# Reading a nanobody interface with a CopG domain protein

The target is a ribbon-helix-helix protein CopG domain-containing protein.

Target sequence: MSAGTPRHTIRVSDELWNEAHRKAVREGTSVSELIRIRLREYVAAPVEHRHTIADSLVYLVPHAFNDLHGPAAGTVELPLHLDWGPETSYTVVDDGSCSVLYQLTLQNSGSIEEICRIVHPARLTALWPTMILPARCRQLWENTFPQLPATREAKEHRSWTTLSA

Starting nanobody, numbered sequentially like the target: QVQLQESGGGLVQAGGSLRLSCVASGRLSSNTFTVWFRQAPGKERKFVAAINDGGTFYAESVKGRFTISRDNAKNTVHLQMNSLKPEDTAVYYCHSLDFLRKKGYWGKGTQVTVSS

Here is the predicted structure of the unmutated complex.
């Protein structure tokens, strides 16, 4: 019941709206209630805490490192929901291109299966020390996979404004 | 919808400098990763440099010669290219990855030609 509450309008893509609506119905709630909850959380957050959107995002991590089976060579095309444009191809043998592909995939994918299909375990391990990831994303992956290098110590000794190979 | 536009390309002699700019026409989210790629004729597209709130990253072939920077007030990313070599000749593309919106955007490219 919304007696006395003013209405406000937001612009939202059909894809996001429909997915949110379906999930809300399955959980016994509404998109409007979800929005109110998130706004209350935002308003209640301490002002002195610099909250970045990246720090609050949900990051998916596979259950096992051996589940990663992406290509080690050639070109990967990303689905439109991960990247935009008529051509979203990344060459995996180029470390820079592959690093961008993995950073996009780890941060933006909506399924563990998709991550496992795109990411190669040896390529990820080799690139990990130089990938630029939100701290929470990096911590979740490192906590789950001891195979990944101890990149936090190496990064603490390097400038974030310049990375050397 | 965000649109990216590159500028600053052109013809320059080896050893010279150029400054590329990538301007976003719409508002990008705070969680945006901007990347420069380049593509020489008949070759695959290659990473050049990237920047986000946490730092910068460079391809080995341009390290020490190129500098990426961001001007958030102007919604612009720059690529300062010094000590240019003929092998730097390519079309340079700006690519912005907006992780909040889960979208990437490409510019149309700007030609850089380095003559000996």
């Amino acid at each position: 019941m919304s007696a006395g509450t003013p209405r406000h309008t937001i612009r939202v893509s059909d894809e996001l709206w429909n997915e949110a609506h379906r999930k809300a119905v399955r959980e016994g709630t509404s998109v409007s209630e979800l929005i109110r909850i998130r706004l209350r959380e935002y308003v209640a957050a301490p002002v002195e805490h610099r909250h970045t959107i990246a720090d609050s995002l949900v990051y998916l991590v596979p259950h096992a490192f051996n589940d990663l089976h992406g290509p080690a060579a050639g070109t990967v095309e990303l689905p439109l929901h991960l990247d935009w444009g008529p051509e979203t191809s990344y060459t995996v043998v180029d470390d820079g291109s592959c690093s961008v592909l993995y950073q996009l995939t780890l941060q933006n994918s909506g399924s563990i299966e998709e991550i496992c299909r795109i990411v190669h375990p040896a390529r990820l391990t080799a690139l990990w020390p130089t990938m630029i990831l939100p701290a929470r994303c990096r911590q979740l992956w490192e906590n789950t996979f001891p195979q990944l290098p101890a990149t936090r110590e190496a990064k603490e000794h390097r400038s974030w404004t310049t990375l050397s190979a | 919808q965000v649109q990216l536009q590159e500028s600053g390309g052109g013809l320059v002699q080896a050893g010279g400098s150029l400054r590329l700019s990538c301007v976003a026409s719409g508002r990008l989210s705070s969680n945006t990763f901007t990347v420069w790629f380049r593509q020489a004729p008949g070759k695959e597209r290659k990473f050049v440099a990237a920047i986000n709130d946490g730092g910068t990253f460079y391809a080995e072939s341009v390290k020490g010669r190129f500098t990426i920077s961001r001007d958030n007030a102007k919604n612009t990313v720059h690529l300062q290219m010094n000590s240019l070599k003929p092998e730097d000749t390519a079309v340079y593309y700006c690519h912005s990855l907006d992780f909040l919106r889960k979208k990437g955007y490409w510019g149309k490219g700007t030609q850089v030609t380095v003559s000996s």

All structures and binding changes here are computed predictions, not measurements.

## CDR3 and CDR2

In the binder's CDR3, Leu97 rests against the target's Leu104, and Lys102 against its Asn108. What do L97N and K102W together do to the interaction?

They are predicted to loosen it, so the starting design remains the parent sequence. The model cannot place the variant reliably. A polar amide may suit the greasy Leu104 poorly, or tryptophan may be too bulky beside Asn108, but this round cannot separate the two.

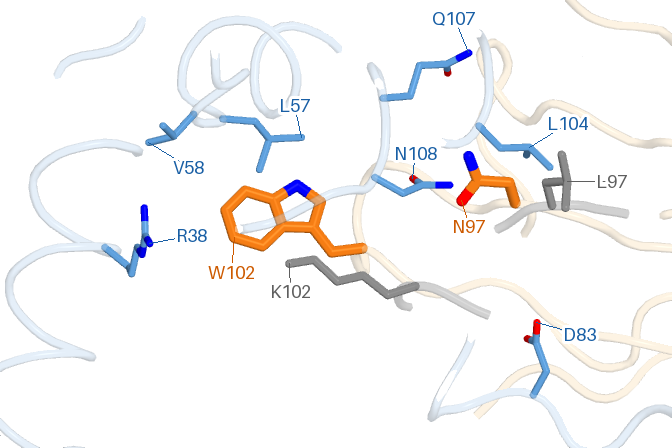
L97N and K102W near target Leu104, Gln107 and Asn108, with old side chains gray, new ones orange and target residues blue. Each close-up shows one of several predicted models, with close polar atoms joined by dashes; a bond that most other predictions lack is treated as absent in the text.

The binder's Gly55, in CDR2, grazes target Ile132, while Gly104, in CDR3, grazes target Trp84. How do G55F and G104E affect complex formation?

Complex formation is predicted to be disfavoured, and the pair is dropped. No dependable binding geometry emerges. Both substitutions put a sizeable side chain where there was none, so either could crowd the interface or restrict the backbone.

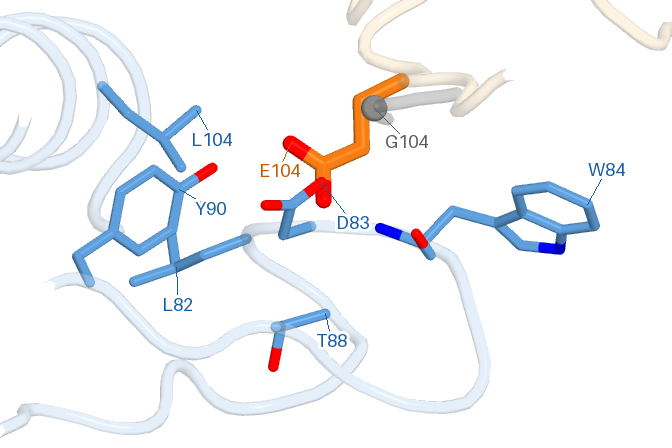
G104E laid onto the parent's pose, near target Asp83, Trp84 and Tyr90.

The binder's Tyr58, in CDR2, has no consistent target contact, and Gly104 still skims target Trp84. Are Y58I and G104D together expected to enhance or reduce affinity?

They are expected to reduce it, and neither is kept. The variant's placement is uncertain. An acidic residue at binder position 104 is common to this round and the previous one, though each time with a companion that could be responsible.

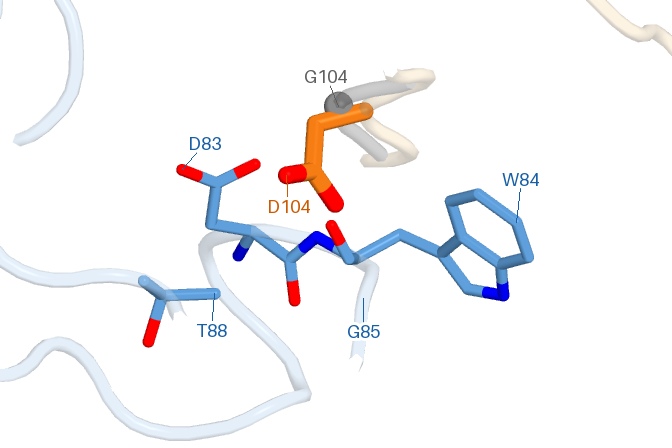
G104D laid onto the parent's pose, beside target Asp83, Trp84 and Gly85.

## The end of CDR3 and the CDR1 side

The binder's Tyr105, at the end of CDR3, makes no lasting contact with the target. Does Y105L improve affinity?

No, predicted affinity is about steady, and the parent sequence stays. Leucine finds no regular partner either. The binder shifts: its Phe33, Phe37 and Phe57 gain contact with target Val100, Glu87 and Ser99 respectively, while its Leu97 leaves target Leu104. These changes may roughly cancel.

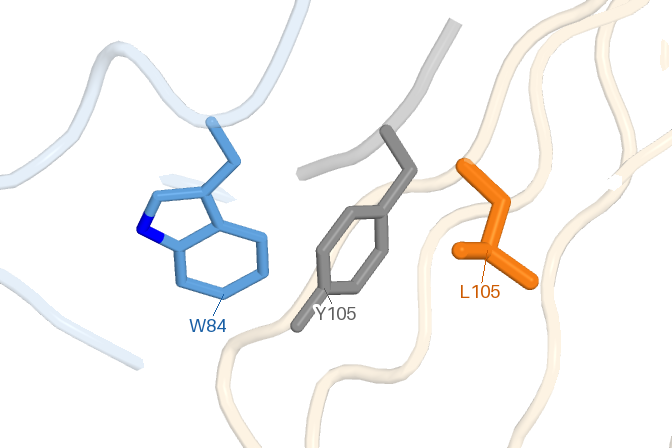
Y105L, shown with target Trp84.

What does G104D alone do to the interaction, replacing the binder glycine that brushes target Trp84?

It is predicted to loosen it and is set aside. The model finds no convincing arrangement, and here aspartate alone is responsible. A plausible reason, which also fits glutamate, is that the target's loop leaves little room and its Asp83 repels another negative charge.

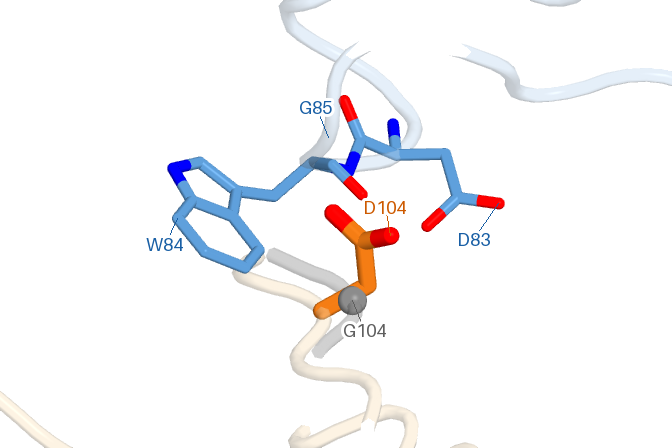
G104D laid onto the parent's pose, with target Asp83, Trp84 and Gly85.

The binder's Phe33, in CDR1, lies against target Gln103 and Ile132, and Phe99, in CDR3, covers target Gln103, Leu104 and Gln107. What happens to complex formation with F33T and F99T?

It is predicted to be disfavoured, so both phenylalanines stay. The new contacts cannot be read with confidence. Short, polar threonines probably cover less of the target's helix, but the cost cannot be assigned to either position.

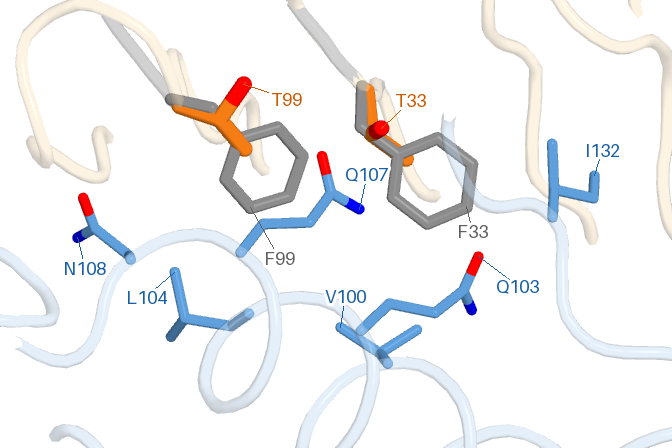
F33T and F99T laid onto the parent's pose, facing target Gln103, Leu104, Gln107 and Ile132.

The binder's Tyr105 still lacks a steady partner. Is Y105I expected to be affinity-enhancing or affinity-reducing?

It is expected to be neither, and is not adopted. Isoleucine also stays clear of the target. As the binder moves, its Phe33 takes up target Val100 and its Val35 lets go, while Phe47 reaches target Ser97 and Leu100 reaches target Ala54. Exchanging side chains that do not engage the target seems to matter little.

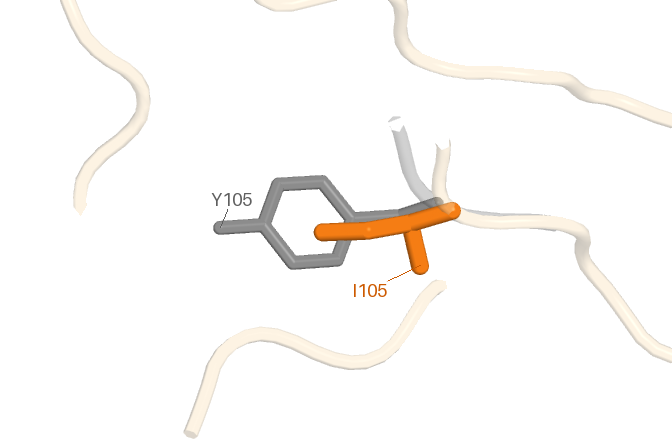
Y105I, with the old binder laid onto the new pose and no target residue close enough to draw.

The binder's Asn31, in CDR1, sits against target Ala54. Does N31Y improve affinity?

No, modelled affinity holds about level, and the parent sequence is retained. Tyrosine only brushes target Thr52, and in the shifted complex binder Lys102 loses target Asn108. The ring appears to find no pocket to fill.

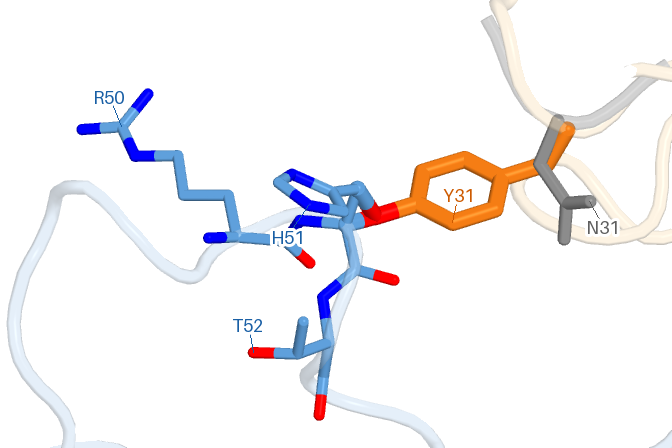
N31Y near target Arg50, His51 and Thr52, with the old binder laid onto the new pose.

## CDR2 and CDR3 along the target's helix

The binder's Asn52, in CDR2, lightly touches target Ile132, and Lys102 meets target Asn108. What do N52F and K102Q do to the interaction?

They are predicted to weaken it, and are discarded. No trustworthy pose results. The added ring could crowd Ile132, or the loss of lysine could matter, as it might have with K102W; neither explanation is tested alone.

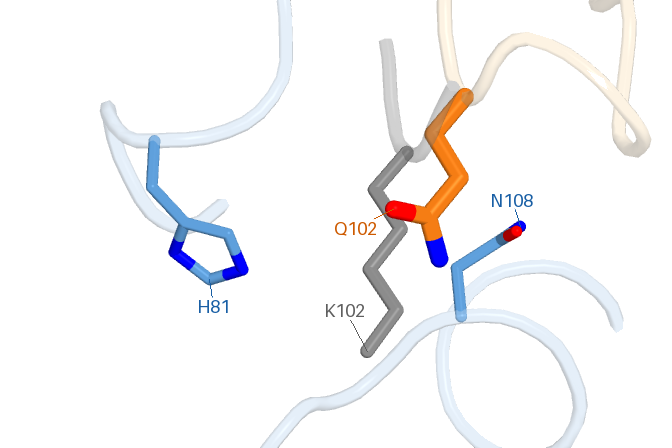
K102Q, shown with target His81 and Asn108.

The binder's Phe57, in CDR2, leans on target Thr130 and Ile132, while Tyr105 remains unengaged. How do F57K and Y105W affect complex formation?

Complex formation is predicted to be favoured, and this variant becomes the parent sequence. Lys57 hydrogen-bonds to target Ser99 and lies against Trp160, while Trp105 just reaches target Trp84. The binder shifts, and its framework Arg45 gains a hydrogen bond to the backbone of target Ser89. Lysine's long stem and polar tip may suit this mixed surface, but the gain belongs to the pair.

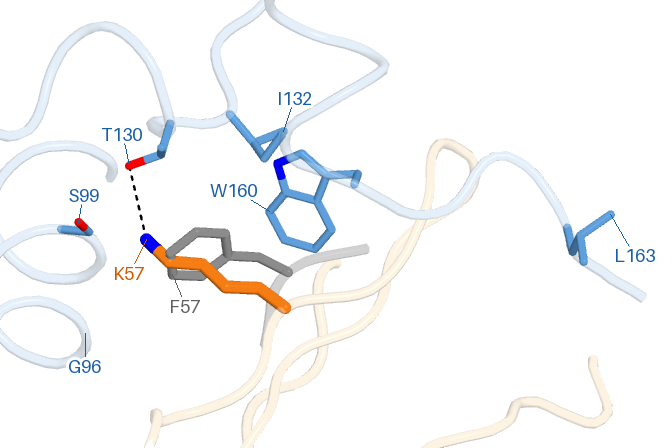
F57K among target Ser99, Thr130, Ile132 and Trp160.

The binder's Phe99 spans target Gln103, Leu104 and Gln107. Is F99L expected to enhance or reduce affinity?

It is expected to reduce it sharply, so Phe99 stays. The model no longer settles on a binding mode. Leucine is hydrophobic too, which suggests that the site needs the breadth or flatness of the ring.

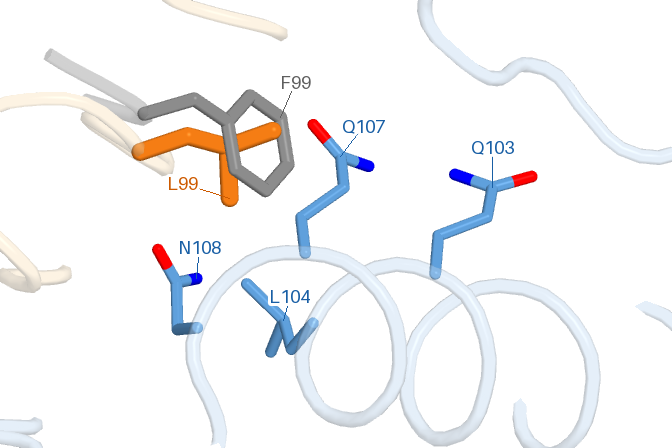
F99L facing target Gln103, Leu104, Gln107 and Asn108.

The binder's Lys57 bonds to target Ser99 and rests on Trp160. Does K57S improve affinity?

No, predicted affinity drops, and lysine is kept. The resulting complex is too uncertain to interpret. Serine can form hydrogen bonds, but probably lacks lysine's reach.

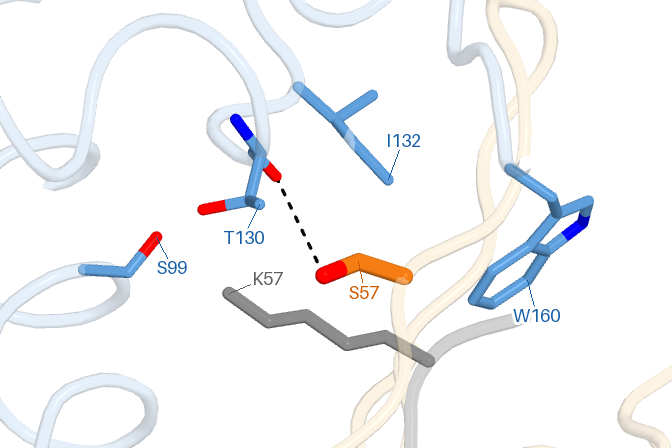
K57S with target Ser99, Thr130, Ile132 and Trp160.

What does F99S do to the interaction, removing the binder ring that covers target Gln103, Leu104 and Gln107?

It is predicted to loosen it greatly, and the parent sequence stands. Again the binder cannot be placed with assurance. A small hydroxyl side chain would presumably leave much of this helical patch uncovered.

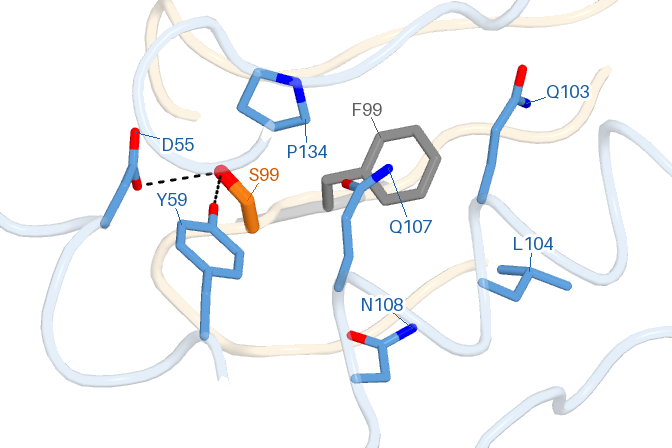
F99S near target Gln103, Leu104, Gln107 and Asn108.

How does K57I, replacing the binder lysine that contacts target Ser99 and Trp160, affect complex formation?

Complex formation is predicted to be disfavoured, so the substitution is dropped. Isoleucine settles against target Ile132 instead. In the altered pose binder Phe99 gains target Trp84, but Val35 loses target Val100, Phe37 loses target Ser97, and Glu44 loses a hydrogen bond to target Thr91. Taken with serine, this suggests that lysine's length or charge matters.

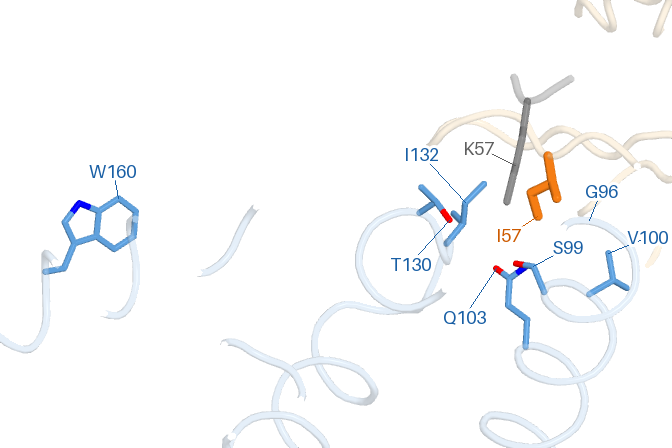
K57I among target Ser99, Thr130, Ile132 and Trp160.

The binder's Gly54, in CDR2, has no regular target contact, and Gly104 now skims target Asp83 and Trp84. Are G54A and G104D expected to enhance or reduce affinity?

They are expected to reduce it severely, and both glycines remain. No reliable pose is found. Aspartate was already unfavourable alone in the earlier parent sequence, so crowding or repulsion by Asp83 probably contributes; alanine's share is unknown.

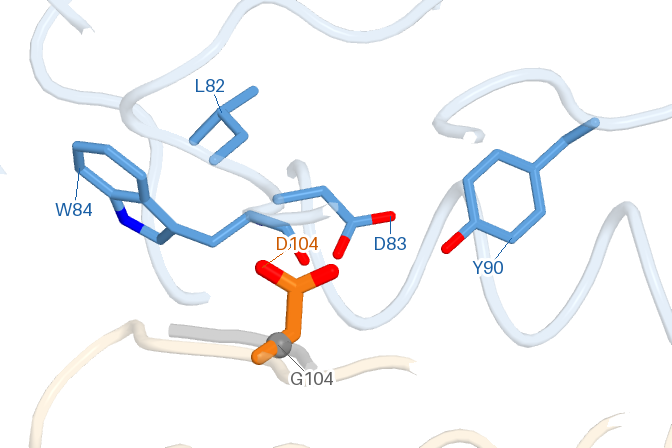
G104D laid onto the parent's pose, beside target Leu82, Asp83, Trp84 and Tyr90.

F99Y adds a hydroxyl to the binder ring lying over target Gln103, Leu104 and Gln107. Does it improve affinity?

No, predicted affinity falls steeply, and phenylalanine is retained. The model offers no firm placement. The hydroxyl may clash or be buried without a partner. Together with leucine and serine, this points to a site that is selective for both shape and nonpolar character.

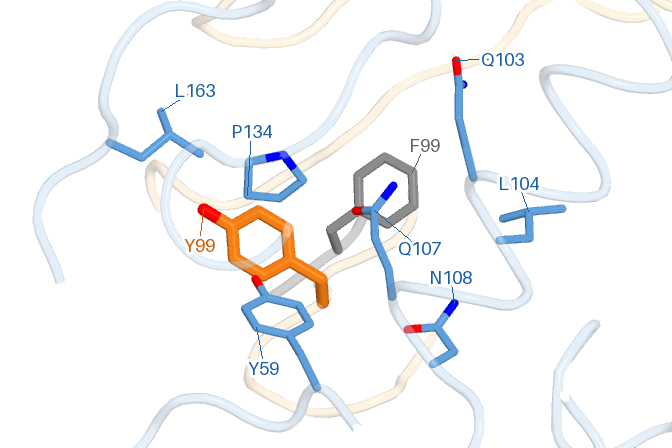
F99Y near target Tyr59, Gln103, Leu104, Gln107 and Pro134.

## The surface around target Val100, Gln103 and Leu104

The binder's Leu97 presses against target Leu104. What does L97A do to the interaction?

It is predicted to tighten it, and the variant becomes the parent sequence. Alanine only grazes target Trp84 and Leu104, but the binder repositions. Its Asn52 now contacts target Ile132 and hydrogen-bonds to that residue's backbone, and Lys57 nestles against target Ser99. Meanwhile binder Phe37 leaves target Ser97, and hydrogen bonds from binder Phe47 to target Asp94 and binder His95 to target Tyr90 are lost. A smaller nonpolar side chain may let the surfaces settle together, though these mixed changes do not clearly explain the gain.

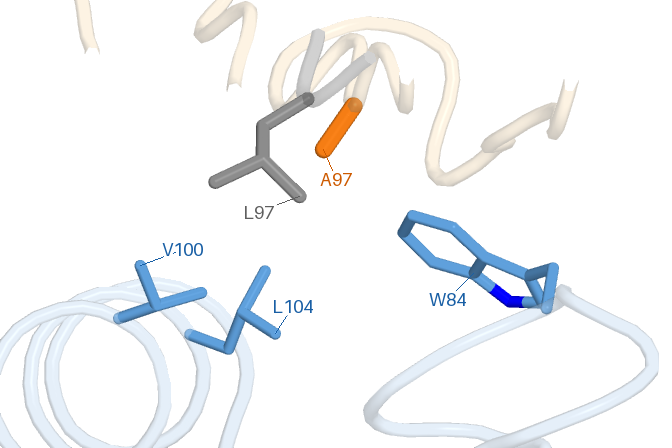
L97A with target Trp84, Val100 and Leu104.

The binder's Phe33 now touches target Val100, Gln103 and Ile132. How does F33M affect complex formation?

Complex formation is predicted to be strongly favoured, and the substitution is carried forward. Methionine keeps only Gln103. With the accompanying shift, binder Phe37 gains target Tyr90 and Ser97, and Glu44 meets target Thr91, while Asn52 releases target Ile132 and Lys57 no longer presses on target Ser99. A flexible side chain may allow the framework to seat better than a rigid ring does.

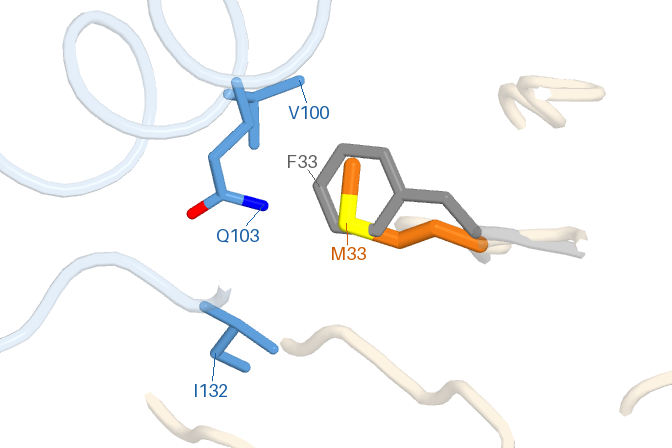
F33M facing target Val100, Gln103 and Ile132.

## The whole interface

The best design carries F33M, F57K, L97A and Y105W. It is predicted to bind far better than the start, with a confidently modelled interface.

Final sequence: QVQLQESGGGLVQAGGSLRLSCVASGRLSSNTMTVWFRQAPGKERKFVAAINDGGTKYAESVKGRFTISRDNAKNTVHLQMNSLKPEDTAVYYCHSADFLRKKGWWGKGTQVTVSS

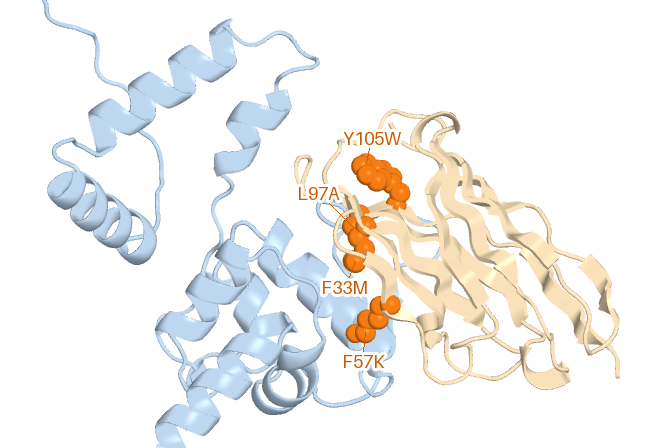
The final complex, with the target pale blue, the binder pale orange and side chains that differ from the start as orange spheres.

Against the target's helix, the predictions favor phenylalanine at binder position 99, where it finally covers target Leu104, Gln107 and Asn108. Nearby they favor less bulk: a small alanine at 97 against target Leu104 and a flexible methionine at 33 against target Gln103. At 57, lysine is preferred to serine or isoleucine, although it ends up against target Ile132, so its earlier bond to target Ser99 seems dispensable. Binder Leu100 rests on target Ala54 and Leu57, and Lys102, never substituted alone, bonds to the backbone of target Gln107.

Along the target's loop, the model favors keeping binder Gly104, which forms backbone hydrogen bonds with target Leu82 and Trp84. Binder Trp105 lies against target Trp84, though its own benefit is not isolated. Binder His95 and Trp106 both hydrogen-bond to target Asp83 and contact Tyr90.

The framework also carries much of the modelled interface, although no substitution tests these contacts. The binder's hydrophobic Phe37 and Phe47 join CDR1's Val35 around target Val100, its Arg45 forms a salt bridge with target Glu87, and the Phe47 backbone bonds to target Asp94 and Ser97.

The predictions argue against an acidic side chain at binder position 104, serine or isoleucine in place of Lys57, and replacing Phe99, even with residues as similar as leucine or tyrosine.